Designing an antibody Fv against a DUF3630 family protein from Alteromonadales

Target sequence: MQQINKVDLENNNLLLITFKQMWDQDDISDLSELIFSQFDGARIIEAVTGADRQYYRFNYHNEYLILHFESYSNACWLEPEDQQSSEKIADIGRYLQHNII

Starting Fv, with each chain numbered sequentially: VH: QVQLQQSGAELARPGASVKLSCKASGYTFKTLYISWVKQRTGQGLEWIGENIPSYDEAYHNEKFRGKATLTADKSSSTAYVQLSSLTSEDSAVYFCARTNALKLIDYWGQGTLVTVSA VL: DVLMTQTPLSLPVSLGDQASISCRSSQSYNPGYHDLLLEWYLQKPGQSPKLLIYKISKKNSGVPDRFSGSGSGTDFTLKISRVEAEDLGVYYCFQLKDDRMTFGGGTKLEIK

Predicted complex (target, then binder):
């Protein structure tokens, strides 16, 4: 069972998320479910998958945010769609950090 | 056990309004969404919209804007759809269904029949 | 608005036949990408719809192995390897795209 390892907020517009174990493309569905289970109020607008990428575009309290996965680099990050500072990303970061052992 | 219990059948006149209810149990009502789906006799499924109880909002299929008004009461764990200015085209079974953040519709109510007749 | 086109509208089968149902979205994606939130539902007469497949190919709990989902881009398929009597009913595809939750028109699986 995968767990969130670390969450780093940069410039209030980029949330970097790492997991305790390496993951591949087939794991992304479970990782996204883990992340979205940590907070309420996300409304998915679009979820798109490719060979080594997947992203979820969602609304969260009237902000549009994108959760990205890139399997080749084992990267996961959250950013606002318009790339501006976001109090909502900071809030999500705190919810994710709350559930880190 | 998750359960969505819908209100009983409605018989209405053209031009009237009806309010249908969907009472949820077996989970924390405000953490998930309730979608509403229309099905006319012998026809397919149409998504009406969804209640978002956690912040008292609703999102509608544009086709139903002005026809359907979605509300929820967190204290009674109940979602509502009000259908206004009824016509014969509104005669249908109306389902409520629970939707998670990833748009999985995992539990459906039993449906409420609305009949609009002169 | 997003349109989901299902074919065929009616699919008569004999028990034990293979069945294949297609669903096509009116919107296109860049090459190599496709919508992940694509689902299949079965509605038996007098019942509410029930989820069979989600995320294109994942089977819901309790769904027999004879069901499989596939597809990419705008074209998606539900297959039943050997049709049983309990599989009869109307199948609906469902897509979420740009905040639009859209059902296909339905495919009735029925005995010849």
């Amino acid at each position: 069972m995968q767990q969130i390892n670390k969450v780093d907020l940069e410039n209030n517009n980029l949330l970097l998320i790492t997991f305790k174990q390496m993951w591949d493309q087939d794991d992304i569905s479970d990782l996204s479910e883990l992340i979205f289970s940590q907070f309420d109020g996300a409304r998915i607008i679009e979820a798109v998958t490719g060979a080594d990428r997947q992203y979820y575009r969602f609304n969260y309290h009237n902000e549009y945010l994108i959760l990205h996965f890139e399997s080749y680099s084992n990267a996961c990050w959250l950013e606002p769609e318009d790339q501006q500072s976001s109090e909502k990303i900071a809030d999500i970061g705190r919810y994710l950090q709350h559930n880190i052992i | 056990q998750v359960q969505l219990q819908q209100s009983g059948a409605e018989l209405a006149r053209p031009g009237a309004s009806v309010k249908l209810s969907c009472k949820a149990s077996g989970y924390t009502f405000k953490t998930l969404y309730i979608s509403w789906v229309k099905q006319r006799t012998g026809q397919g499924l149409e998504w009406i919209g969804e209640n978002i109880p956690s912040y008292d909002e609703a999102y509608h299929n544009e086709k139903f804007r002005g026809k359907a008004t979605l509300t929820a009461d967190k204290s009674s764990s109940t979602a509502y759809v009000q259908l206004s200015s009824l016509t014969s085209e509104d005669s249908a079974v109306y389902f409520c269904a629970r939707t998670n953040a990833l748009k999985l519709i995992d539990y459906w109510g039993q449906g409420t029949l609305v009949t609009v007749s002169a | 608005d997003v349109l989901m086109t299902q074919t065929p509208l009616s699919l008569p089968v004999s028990l034990g036949d293979q069945a294949s149902i297609s669903c096509r979205s009116s919107q296109s994606y860049n090459p190599g990408y496709h919508d992940l939130l694509l689902e299949w539902y079965l509605q038996k007469p007098g019942q509410s719809p029930k989820l069979l497949i989600y995320k294109i190919s994942k089977k819901n709990s309790g769904v027999p192995d004879r069901f499989s989902g596939s597809g990419s881009g705008t074209d998606f398929t539900l297959k039943i390897s050997r049709v049983e009597a309990e599989d009869l009913g109307v199948y609906y595809c469902f897509q979420l795209k740009d905040d639009r939750m859209t059902f296909g028109g339905g495919t009735k699986l029925e005995i010849k």

All structures and outcomes here are model-based predictions, and none has been checked by experiment.

1. Would swapping Y to R at heavy-chain position 55 improve predicted binding over the parent, the best design so far? Result: No, a setback. In CDR-H2, the tyrosine rests against target G41 and H61, whereas the arginine candidate cannot be placed reliably on the target. A flexible, charged chain may be a poor substitute for a flat ring here.

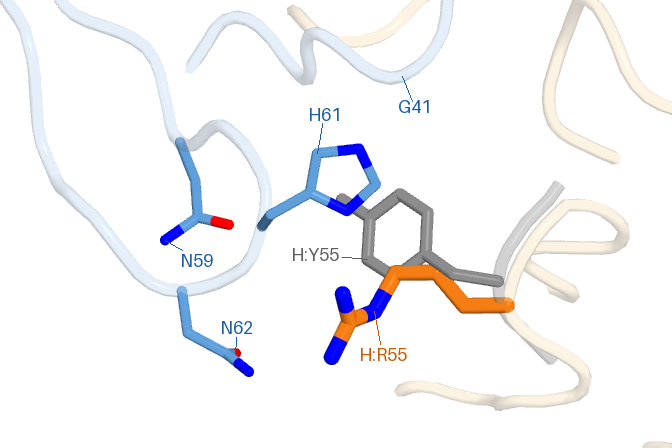
Heavy-chain Y to R at 55, overlaid on the parent's pose near target G41 and H61, with the old side chain gray, the new one orange and target residues blue. Throughout, dashed lines are the polar contacts of just the one model drawn; some don't hold up in repeat predictions, and the text doesn't count them.

2. Is Y to P at light-chain position 33 predicted to be harmful or helpful? Result: Harmful, apparently. This CDR-L1 tyrosine lies across target V48, T49 and G50, and with proline the binding geometry becomes uncertain. Proline removes the aromatic surface and constrains the backbone, either of which could matter.

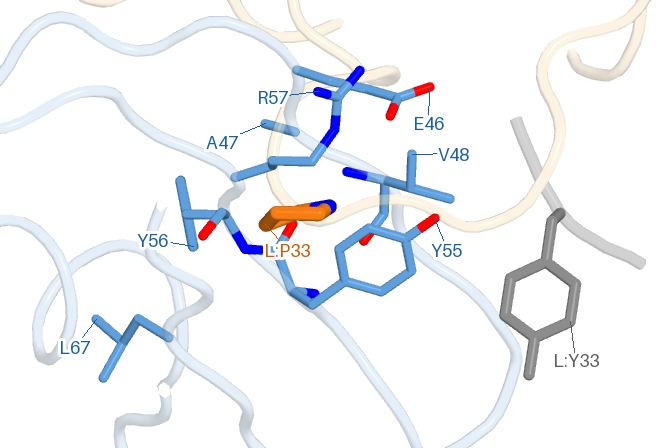
Light-chain Y to P at 33, overlaid on the parent's pose near target E46, A47 and V48.

3. Is predicted binding lower or higher after K to P at heavy-chain position 103, G to P at light-chain 32 and Y to F at light-chain 33? Result: Lower. In the parent, CDR-H3 K103 leans on target I44, while light-chain G32 grazes and Y33 covers the stretch around target T49. No dependable complex emerges for the candidate. Phenylalanine keeps the ring, so the prolines may be distorting their loops, but no swap can be singled out.

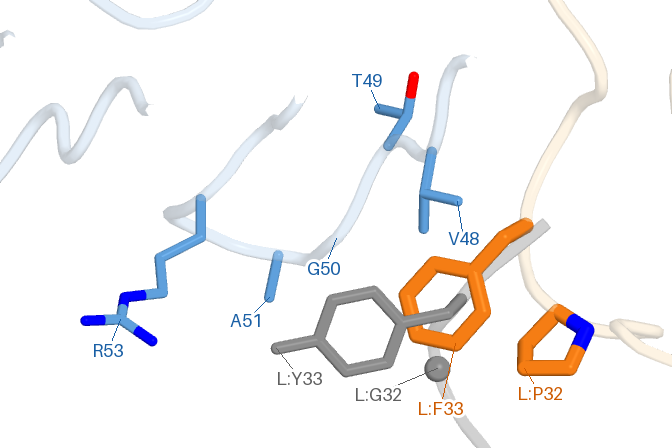
Light-chain Y to F at 33 and G to P at 32, with target V48, T49, G50 and R53.

4. How would you categorise the predicted effect on affinity of E to H at heavy-chain position 57, G to Q at light-chain 32 and K to L at light-chain 55? Result: Affinity-reducing. Heavy-chain E57 and light-chain G32 only brush the target, but CDR-L2 K55 hydrogen-bonds to target S29 and forms a salt bridge with target E33. Leucine can do neither, a plausible though unisolated reason why this candidate has no settled pose.

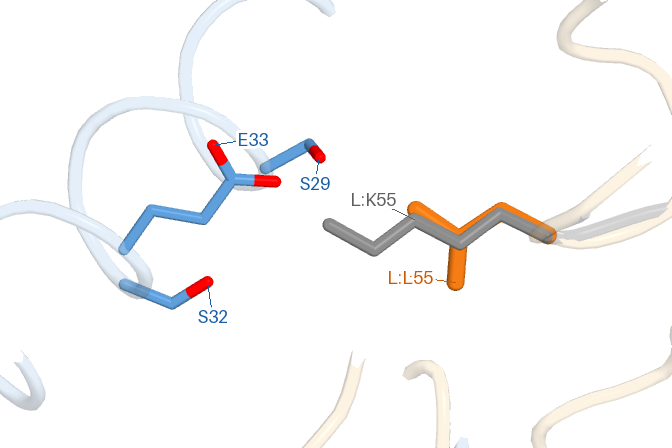
Light-chain K to L at 55, overlaid on the parent's pose beside target S29, S32 and E33.

5. Would Y to K at heavy-chain position 55, Y to I at light-chain 29 and D to E at light-chain 98 improve predicted binding? Result: No, a setback. The ring against target G41 and H61 goes, as does a slight touch between light-chain Y29 and target E46. Position 98 stays negative, although it was already close to that glutamate. The candidate's placement is unclear, and the blame cannot be divided.

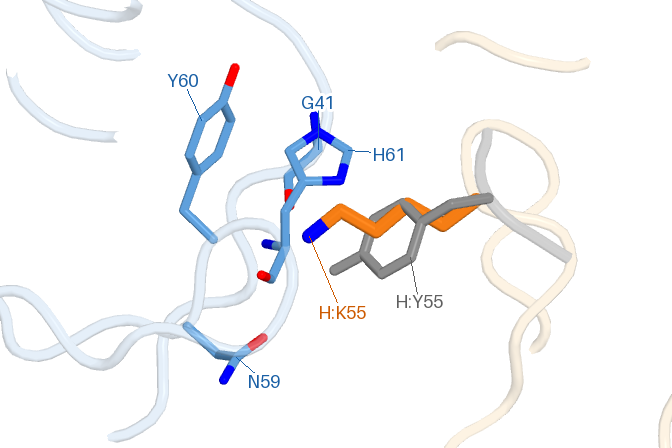
Heavy-chain Y to K at 55, overlaid on the parent's pose near target G41 and H61.

6. Is Y to W at heavy-chain position 33 predicted to be harmful or helpful? Result: Helpful, apparently. The CDR-H1 tyrosine packs against target R43 and hydrogen-bonds to the backbone of target A42. Tryptophan does both and also reaches target G41, so its broader ring probably covers this patch better. Heavy-chain E57 gains a hydrogen bond to target H61 too. This candidate becomes the parent.

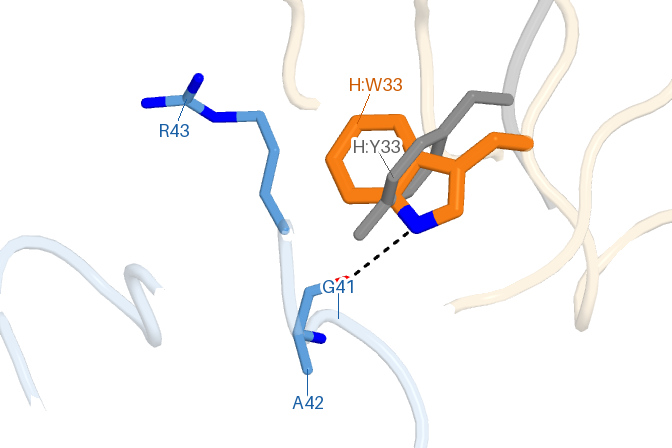
Heavy-chain Y to W at 33, with target G41, A42 and R43.

7. Is predicted binding lower or higher after M to R at light-chain position 101? Result: Much lower. This CDR-L3 methionine has no consistent contact with the target, yet arginine leaves the complex poorly defined. The contacts do not explain the loss.

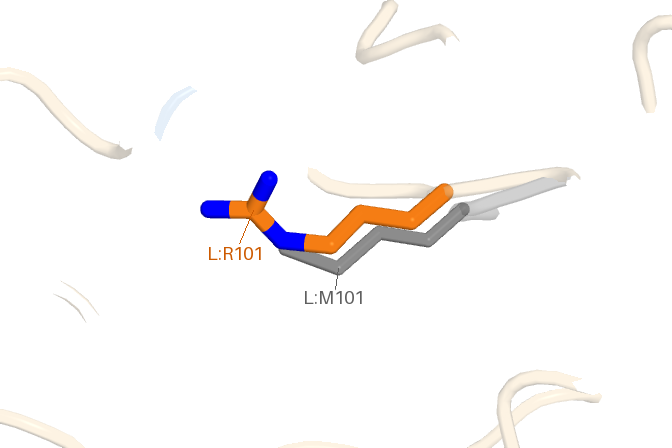
Light-chain M to R at 101, overlaid on the parent's pose, with no target residue near enough to draw.

8. How would you categorise the predicted effect on affinity of Y to E at heavy-chain position 59? Result: Affinity-reducing. The CDR-H2 tyrosine lies against target R43 and hydrogen-bonds to target N59. Glutamate could in principle pair with the arginine, but no convincing pose is found. The ring's shape and reach seem more useful than an opposite charge.

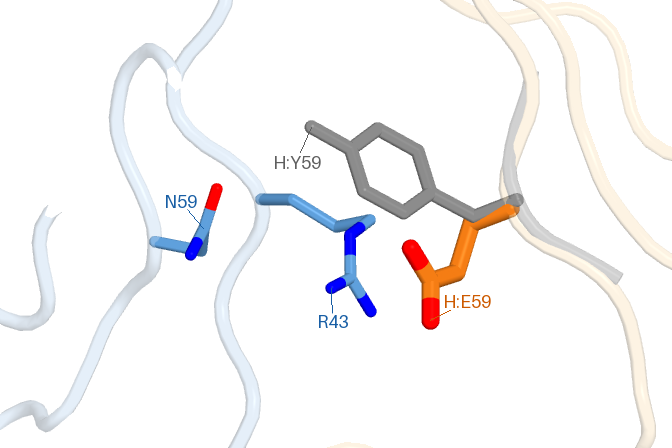
Heavy-chain Y to E at 59, overlaid on the parent's pose beside target R43 and N59.

9. Would Y to R at heavy-chain position 55 improve predicted binding in the current parent? Result: No, a large setback. The tyrosine now contacts target D40 as well as G41 and H61. Even with that aspartate nearby, the arginine candidate docks unreliably, again suggesting that ring packing matters.

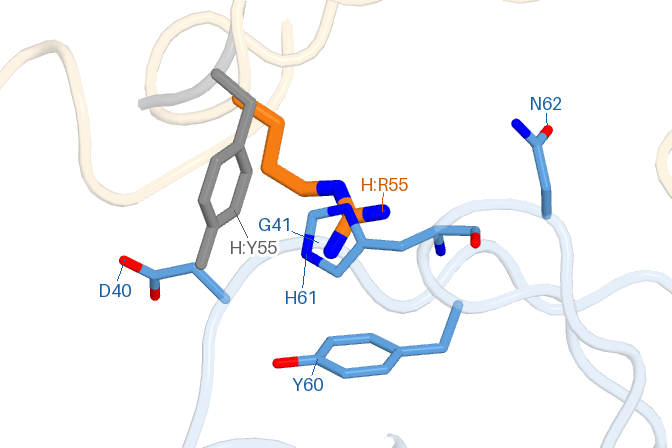
Heavy-chain Y to R at 55, overlaid on the parent's pose near target D40, G41 and H61.

10. Are three light-chain swaps, H to Q at position 34, L to V at 37 and D to Q at 98, together predicted to be harmful or helpful? Result: Helpful, apparently. Q34 keeps the histidine's packing and backbone pairing with target T49, while the smaller V37 only skims target A47, where leucine packed. Position 98 trades a backbone hydrogen bond with target I45 and a salt bridge with target R57 for a hydrogen bond to target E46. Light-chain N30 gains hydrogen bonds to target E46 and Y55, and heavy-chain A101 meets target A42. A neutral amide may suit the neighbourhood of E46, but the credit belongs to the set, and all three are carried forward.

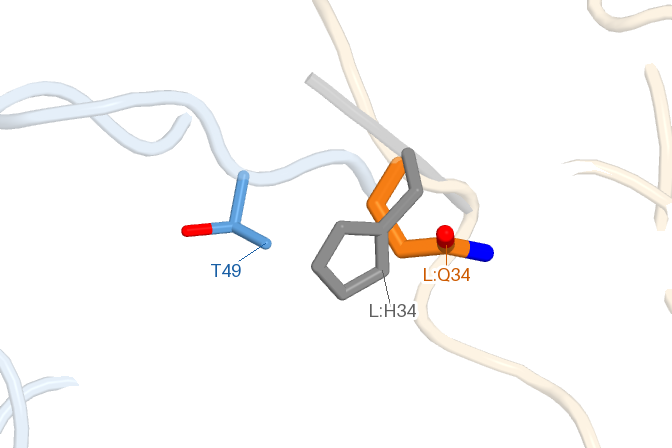
Light-chain H to Q at 34, with target T49.

11. Is predicted binding lower or higher when this new parent takes M to R at light-chain position 101? Result: Much lower. The methionine still makes no steady target contact, and the candidate's position is uncertain. Arginine might disturb CDR-L3 or the pairing of the two chains, though the contacts cannot show this.

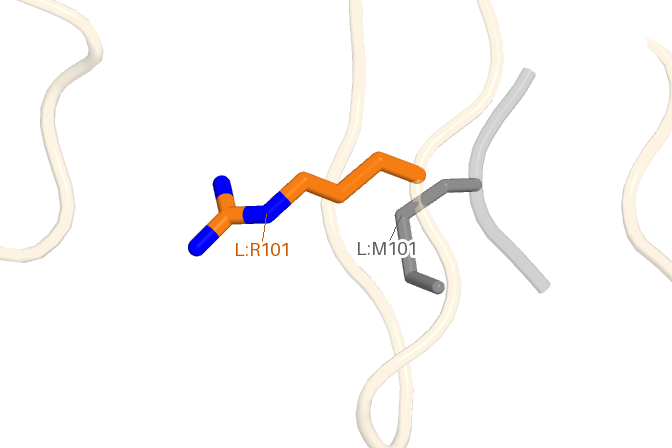
Light-chain M to R at 101, overlaid on the parent's pose, with no target residue in drawing range.

12. How would you categorise the predicted effect on affinity of D to V at light-chain position 35? Result: Affinity-enhancing. The CDR-L1 aspartate sits near the like charge of target E46, whereas valine lightly touches target A47 and T49. Light-chain Y29 now hydrogen-bonds to E46 and packs against it and target V48. Relief of repulsion probably outweighs the losses: heavy-chain T31 leaves target D40, and heavy-chain W33 gives up its contact with target G41 and its hydrogen bond to A42. This candidate becomes the parent.

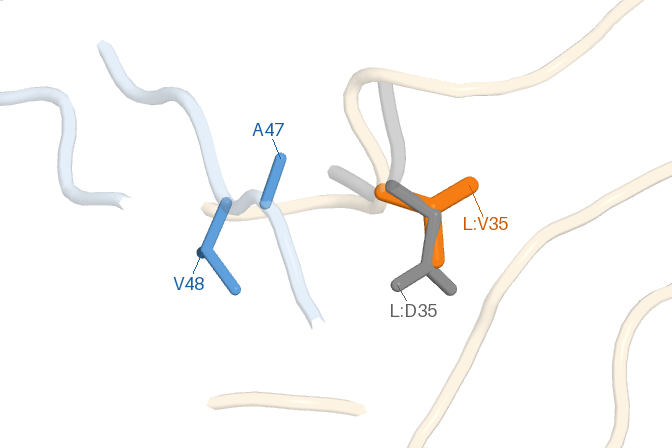
Light-chain D to V at 35, with target A47 and V48.

13. Would M to R at light-chain position 101 improve predicted binding now? Result: No, a large setback. The methionine just reaches target R43, and the arginine candidate yields no trustworthy complex. Repulsion is conceivable, but the swap also does badly in parents lacking that touch, so an effect within the antibody remains plausible.

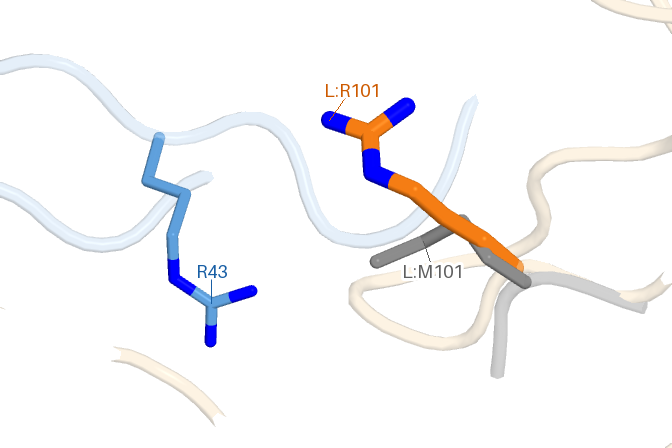
Light-chain M to R at 101, overlaid on the parent's pose near target R43.

14. Is Y to T at heavy-chain position 55 predicted to be harmful or helpful? Result: Very harmful, apparently. The tyrosine covers target D40 and G41, and with threonine the pose is in doubt. Since a small neutral residue fares poorly, as the long positive ones do, loss of the ring is the likeliest common cause.

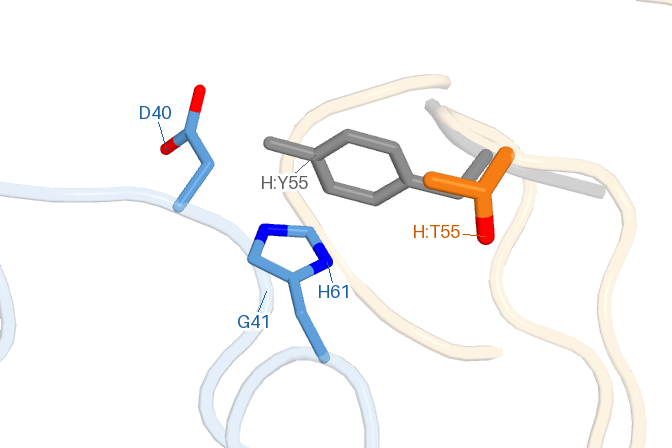
Heavy-chain Y to T at 55, overlaid on the parent's pose near target D40, G41 and H61.

15. Is predicted binding lower or higher after T to K at heavy-chain position 31? Result: Lower. The CDR-H1 threonine has no lasting target contact, and lysine merely grazes target D40 without a salt bridge. In the heavy chain, W33 gains packing on target A42, Y55 a hydrogen bond to the target D40 backbone, and L102 packing on target E33. These added contacts leave the decline unexplained.

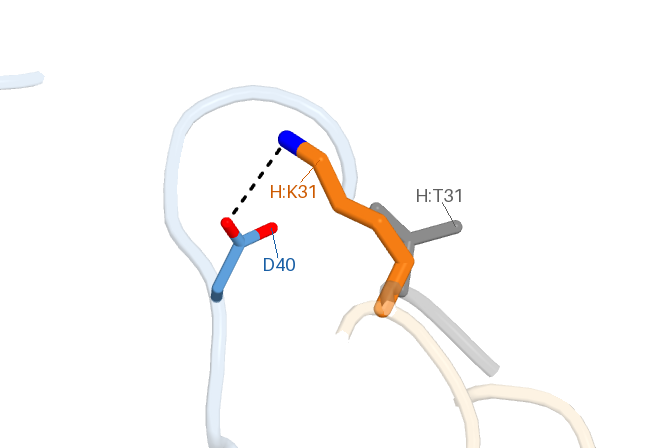
Heavy-chain T to K at 31, with target D40.

The best design is candidate 12, carrying heavy-chain W33 and light-chain Q34, V35, V37 and Q98. It has a confidently modelled interface and is predicted to bind far better than the start.

Final sequence: VH: QVQLQQSGAELARPGASVKLSCKASGYTFKTLWISWVKQRTGQGLEWIGENIPSYDEAYHNEKFRGKATLTADKSSSTAYVQLSSLTSEDSAVYFCARTNALKLIDYWGQGTLVTVSA VL: DVLMTQTPLSLPVSLGDQASISCRSSQSYNPGYQVLVLEWYLQKPGQSPKLLIYKISKKNSGVPDRFSGSGSGTDFTLKISRVEAEDLGVYYCFQLKQDRMTFGGGTKLEIK

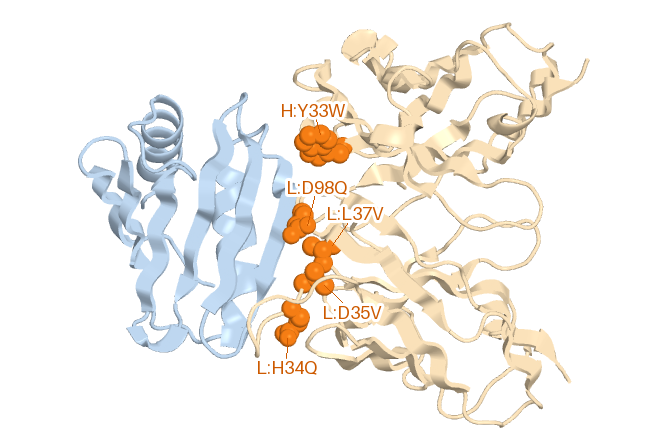
The final complex, with the target pale blue, the binder pale orange and side chains that differ from the start as orange spheres.

The predictions favor a binder that follows the target strand from R43 to T49. Light-chain Q34, L36 and D99 pair with its backbone, while heavy-chain L102 and light-chain L36 and L96 supply nonpolar packing around target I44, I45, A47 and Y56. Aromatic rings suit heavy-chain 33 and 59 against target R43, heavy-chain 55 against target D40 and G41, and light-chain 33 against target V48. Salt bridges join heavy-chain E50 and light-chain D99 to target R43, and light-chain K55 to target E33.

Near target E46, the predictions favor uncharged residues: valine at light-chain 35 and hydrogen-bonding partners such as light-chain Y29 and Q98. They disfavor replacing the ring at heavy-chain 55 or 59 with the charged or small residues tried, proline at light-chain 33, lysine at heavy-chain 31 and arginine at light-chain 101.